User: The target is the dual-action ribosomal maturation protein DarP from Burkholderiales.

Target sequence: MSPRRPSVPLEQEPDAEVDDGVDENGYSRPSKSQLKRESHELQELGEALLELPANRVDDLDLSDRLREVIADAHRVKTHEGRRRQLQLLGKLMRGIDPQPIREAVASFRLGHARNALALHQVEVWRSDLIANDSAITRWIGQYPQSDVQQLRQLLRAARRDVQPDAAPGLAQRQQRAYRELFQWLRAVLEAESNDEEEQSHERDNRDDEIND

Starting minibinder: MDIDELKEIYRKLKQRFARRSGDREKQKYLEPFLKAVADEMRAFKYSKNPARKQIRIESIEEILKLIREIEEQ

In silico complex, binder last:
């Protein structure tokens, strides 16, 4: 449900008796507050739709007209042009069922949040491992299948002191080791995540049949 | 859990985040998860398919569990 107008331009009729949410025949209808809220939610959904990666948009069953407006919105370089395209997008979305778009946006944002968390966890582990040998013990406890000898080699390289009179390439070498440690840690954490995802996918595959 | 229980847990989380005591870096990091919960609840609200409604509930439960685990670190 998407009201056509923002709440501010809406003019109340002169008789003023229709604010109880019931029409003159006694049937329930949405209040002005409810219509404004639903219109705002649909505009936000349109903005979220523009933020989806192209592959996620391709998976949606959108009309050619909607796809054109999305493409035009990405091409426009002015703030005025973008605002106009967002308004047009919102108008077109009032004529469709937005539920598949809501589900796609929710799925994408959850995945984005999980990726951000995973990267943060790698950063925390890297910092802790460089700073403190007790973190190595914690790591071994949580990831006993990981290659601890490789971890120690990467840590030694990342921890190496920079001598005050060192050759010009020494800082670059420490940055490389620091990045290599990050990538190694990330690979271990991703392997654990994939194992959990495989168990979840096995259950989800049984439930993936389309009945709607 | 049903959706009303999940909404109450979410409401309490939002109140904790509105308080500015504690770890601001952690709160900034968790805000995308709160937004993901809101998106899932909106998808639940408008879903007409019971199986899809259940998927939304399970997703919300997972996100709230992740938030709790991060807060306890």
């Amino acid at each position: 449900m998407s009201p056509r107008r923002p709440s501010v331009p809406l003019e109340q009729e002169p008789d003023a008796e229709v604010d109880d949410g019931v029409d003159e025949n006694g049937y329930s209808r949405p209040s002005k507050s409810q219509l404004k809220r639903e219109s705002h939610e649909l505009q936000e959904l349109g903005e979220a739709l523009l933020e989806l990666p192209a592959n996620r948009v391709d998976d949606l069953d959108l009309s050619d007209r909607l796809r054109e407006v999305i493409a035009d919105a990405h091409r426009v370089k002015t703030h005025e042009g973008r605002r106009r395209q967002l308004q047009l997008l919102g108008k077109l979305m009032r004529g469709i069922d937005p539920q598949p778009i809501r589900e796609a946006v929710a799925s994408f944002r959850l995945g984005h949040a999980r990726n951000a968390l995973a990267l943060h966890q790698v950063e925390v582990w890297r910092s802790d491992l460089i700073a403190n040998d007790s973190a190595i013990t914690r790591w071994i406890g949580q990831y006993p299948q990981s290659d601890v000898q490789q971890l120690r080699q990467l840590l030694r390289a990342a921890r190496r002191d920079v001598q005050p009179d060192a050759a010009p390439g020494l800082a670059q070498r420490q940055q490389r080791a620091y990045r290599e440690l990050f990538q190694w840690l990330r690979a271990v954490l991703e392997a654990e995540s994939n194992d959990e995802e495989e168990q979840s996918h096995e259950r989800d595959n049984r439930d993936d049949e389309i009945n709607d | 859990m049903d959706i009303d229980e999940l909404k109450e847990i979410y409401r309490k989380l939002k109140q904790r985040f509105a308080r500015r005591s504690g770890d601001r870096e952690k709160q900034k990091y968790l805000e995308p998860f709160l937004k993901a919960v809101a998106d899932e609840m909106r998808a639940f609200k408008y879903s007409k398919n019971p199986a899809r409604k259940q998927i939304r509930i399970e997703s919300i439960e997972e996100i709230l569990k992740l938030i709790r685990e991060i807060e306890e670190q």

Model: All structures and binding effects here are model predictions, so experiments might show something different.

User: Binder A43, in helix 2, makes a backbone hydrogen bond to target Q99. What does A43L do?

Model: Predicted binding is much stronger, and this variant becomes the current lead. L43 lies against target R102, E103 and A106. Elsewhere, binder I70 gains contact with target H120, while binder E40 leaves A106. Leucine probably covers nonpolar surface that alanine cannot reach, including the carbon stems of the charged side chains.

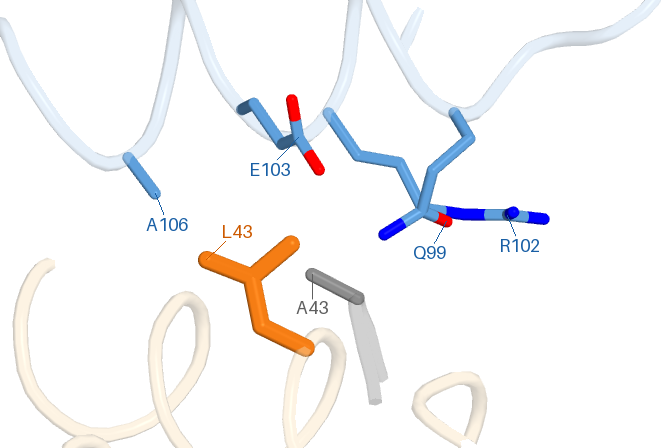
A43L beside target Q99, R102, E103 and A106, with the old side chain gray, the new one orange and target residues blue. Only one of the repeated predictions is pictured each time, with dashes for its possible hydrogen bonds; the text follows the consensus of the predictions, so the two can differ.

User: Binder K35, also in helix 2, rests against target R109. How does K35A fare?

Model: It is disfavored by the calculation, so K35 stays. Alanine only grazes R109. Binder S59 gains a hydrogen bond to target R114, but binder Y29 loses one to the backbone of target A116. Lysine's long chain may supply packing worth more than the repulsion between like charges costs.

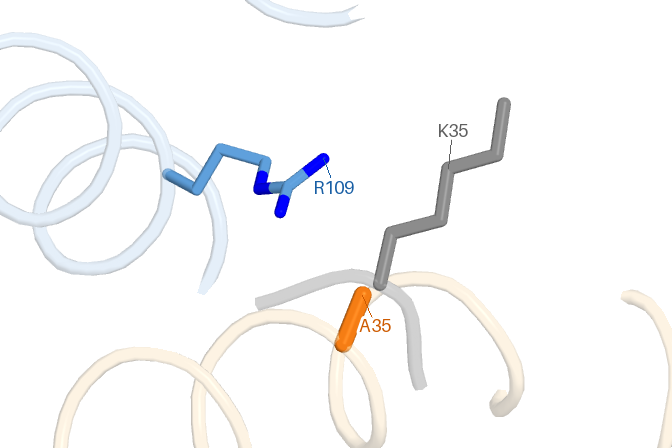
K35A with target R109.

User: What about R42M? This helix 2 arginine touches target R102 and sits near the positive target R109.

Model: The substitution is predicted to improve binding and joins A43L in the current lead. M42 leans on target E41, and the binder shifts: its P32 meets target A113, and its F33 trades target A116 for L110 and R114. Binder Y29 loses its bond to A116, and L43 leaves target A106. Less repulsion and better packing may both contribute.

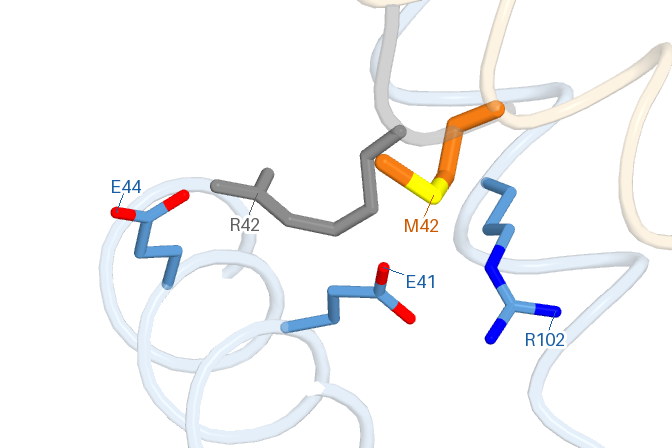
R42M with target E41, E44 and R102.

User: Binder R56, in helix 3, has no steady target contact. What happens with R56Q?

Model: Predicted binding is much weaker, and the current lead stands. Glutamine finds no lasting partner either, yet the binder sits differently on the target. Local contacts do not explain the loss.

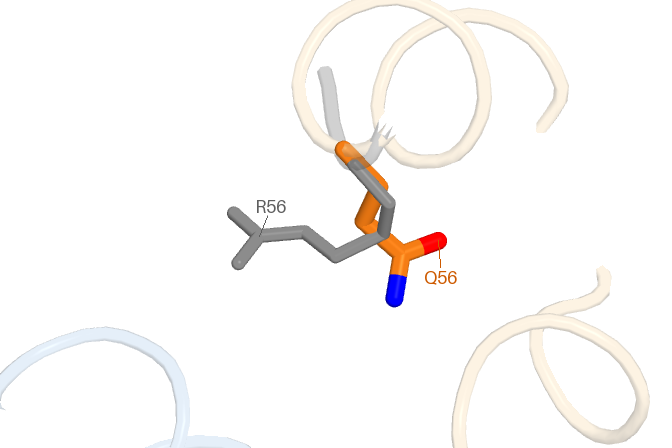
R56Q, with the old binder overlaid on the new pose.

User: And M42N, replacing the binder methionine that leans on target E41?

Model: The predicted effect is negative, so methionine is kept. Asparagine hardly reaches E41. The binder shifts, gaining contacts with target A106, R109 and A116, while its Y29, P32 and F33 lose packing against target H120, A113 and L110, respectively. This suggests that methionine offers more than neutrality, and that its length and nonpolar character matter.

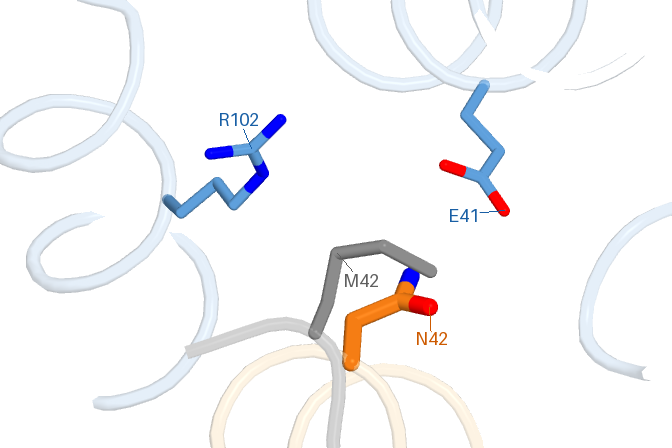
M42N with target E41 and R102.

User: The neighboring binder residue, M41, makes no consistent contact with the target. What does M41I give?

Model: Predicted binding is about the same, and the substitution is not carried forward. The binder moves somewhat, but isoleucine does not engage the target either.

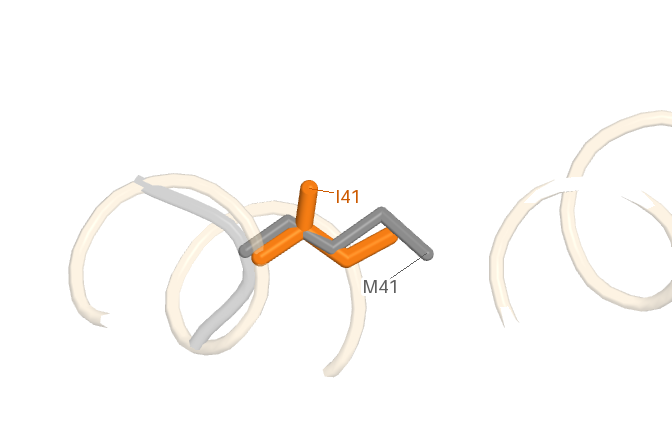
M41I in the binder.

User: How about R56Y, at the helix 3 position where arginine lacks a regular target partner?

Model: The predicted effect is neutral, leaving the current lead in place. Tyrosine packs against and hydrogen bonds to target E103. Binder R52 also forms a salt bridge with E103, and binder L43 gains packing and a backbone hydrogen bond with target Q99. Extra contacts evidently need not add up to a predicted gain.

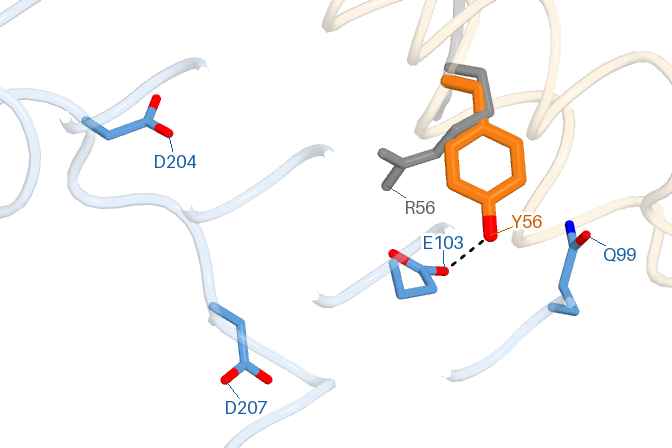
R56Y with target Q99, E103, D204 and D207.

User: Binder E25, in helix 2, just brushes target H120. What follows from E25G?

Model: The calculation has no clear preference, so E25 remains. Glycine has no stable contact and the pose shifts, suggesting that the original touch contributes little.

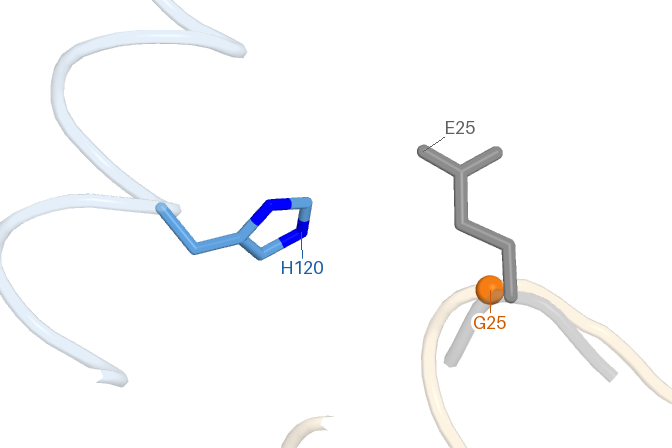
E25G with target H120.

User: Binder K7, in helix 1, has no persistent target contact. What of K7L?

Model: Predicted binding is essentially unchanged, and K7 stays. Leucine also remains unengaged. The salt bridge between binder R52 and target E103 appears again, without evident benefit.

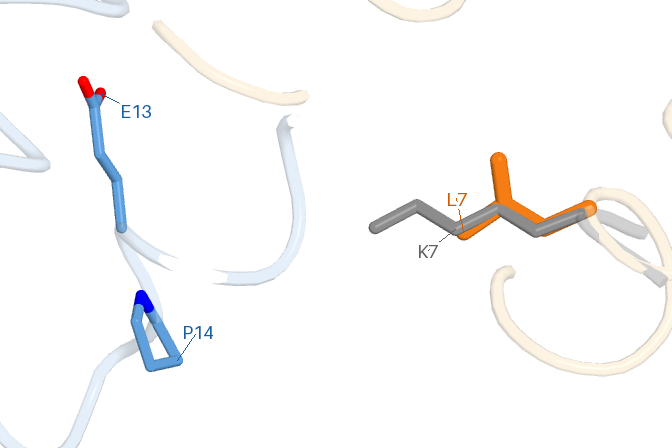
K7L with target E13 and P14.

User: What if the binder's unengaged R56 becomes leucine, R56L?

Model: This variant is neither favored nor disfavored by the calculation and is not adopted. The binder shifts, with leucine making no steady contact. Since both leucine and tyrosine are tolerated, loss of positive charge alone is unlikely to explain the glutamine result.

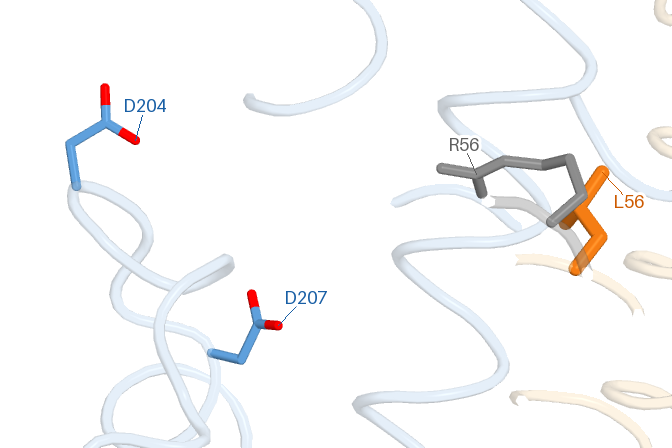
R56L with target D204 and D207.

User: Binder E58, in helix 3, also lacks a lasting target contact. How does E58D compare?

Model: It is predicted to bind about as well as the current lead, which is retained. Aspartate likewise finds no partner, though binder R52 again pairs with target E103.

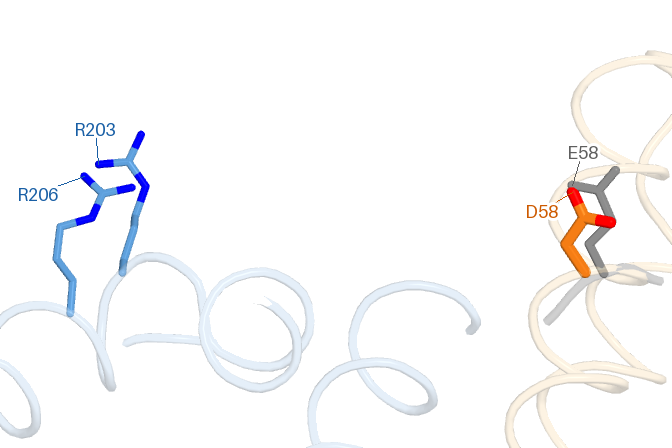
E58D with target R203 and R206.

User: And K53R, at a helix 3 lysine with no regular target partner?

Model: There is little predicted change, so lysine stays. Arginine keeps the charge and forms no steady contact, which may be why it makes no difference.

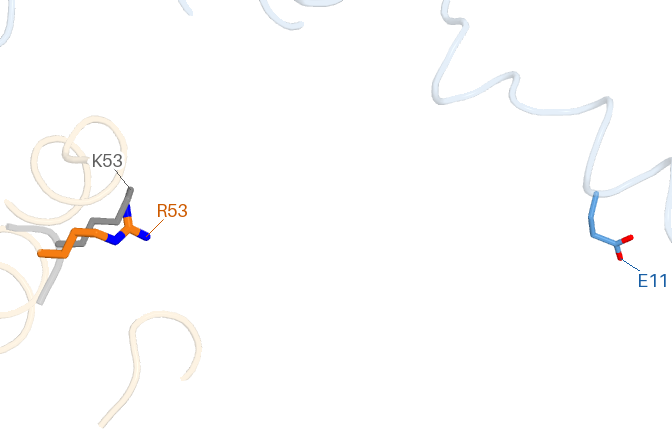
K53R with target E11.

User: Binder D39, in helix 2, touches target A106 and forms a salt bridge with target R109. What does D39E do?

Model: It is predicted to impair binding severely, and D39 is kept. Glutamate preserves both interactions and adds packing against R109, while binder R52 pairs with target E103. These contacts do not account for the loss. One possibility is that the longer side chain holds the salt bridge only in a strained geometry.

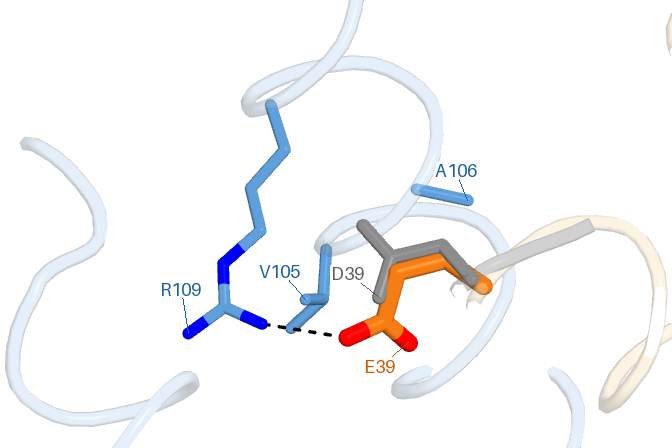
D39E with target V105, A106 and R109.

User: Returning to binder K53, which has no consistent target contact, what about K53Y?

Model: The calculation strongly disfavors it, so the current lead stands. Tyrosine gains no steady partner, but the binder shifts. Its P32 leaves target A113, and its F33 gives up target L110 and R114 for A116. Binder L43 reaches target A106, and binder S59 hydrogen bonds to target R114. The rearrangement resembles that of M42N and may underlie the loss, though why tyrosine causes it is unclear.

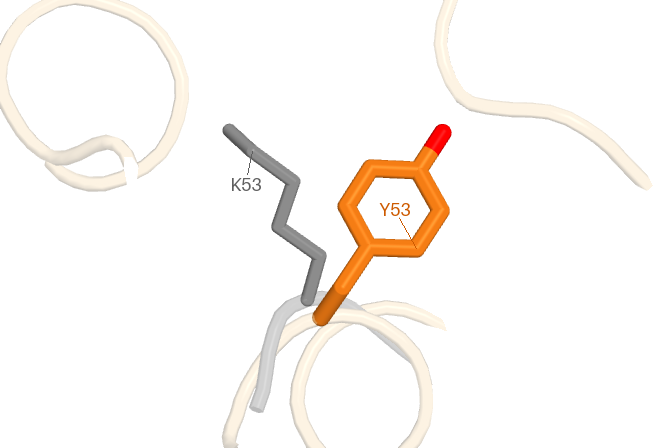
K53Y, with the old binder overlaid on the new pose.

User: Binder I3, in helix 1, makes no stable target contact. How does I3N fare?

Model: The predicted effect is negligible, and I3 is retained. Asparagine does not engage the target either.

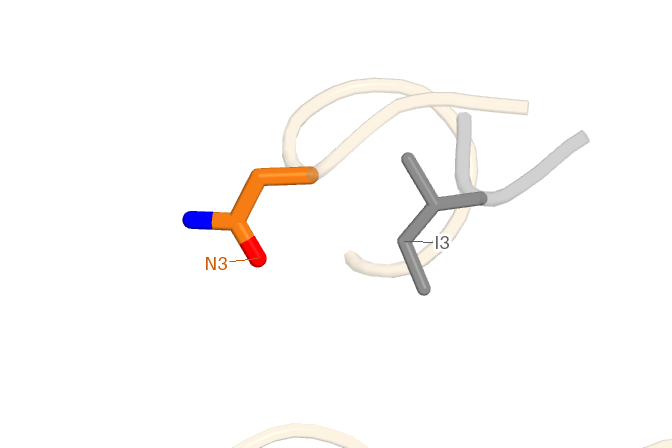
I3N, with the old binder overlaid on the new pose.

User: Which design comes out best overall?

Model: The variant carrying A43L and R42M, whose predicted binding is much stronger than that of the starting design and whose interface is modelled with confidence.

Its sequence: MDIDELKEIYRKLKQRFARRSGDREKQKYLEPFLKAVADEMMLFKYSKNPARKQIRIESIEEILKLIREIEEQ

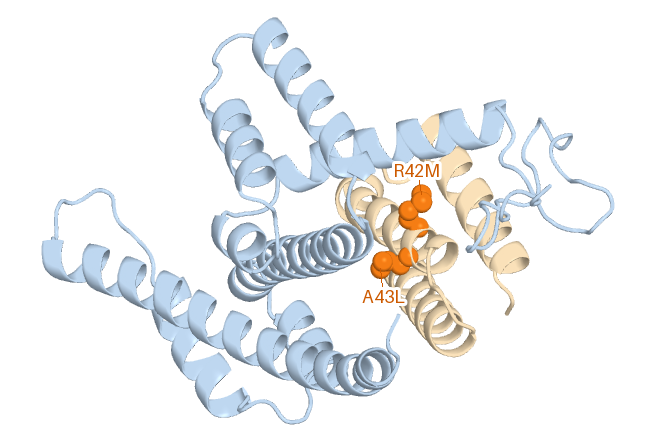
The final complex, with the target pale blue, the binder pale orange and the A43L and R42M side chains as orange spheres.

User: What does this target want from a binder?

Model: The predictions favor sizeable nonpolar side chains along binder helix 2, even opposite charged residues: L43 against target R102 and E103, and M42 against target E41. They also prefer aspartate to glutamate at binder position 39, and lysine to alanine at 35, both facing target R109.

Other modelled contacts are untested by substitution. Binder F33 nestles among target L110, A113, R114 and L117, a patch also covered by binder P32, A36, I63 and I70. Binder Y29 hydrogen bonds to target H120, binder K45 and Y46 make polar contacts with target E41, and binder E62 engages target S200 and R203.

The calculation argues against K35A, M42N and especially D39E. Substitutions at positions without steady contacts are mostly neutral, but R56Q and K53Y are ones to avoid: both reposition the binder and sharply weaken predicted binding.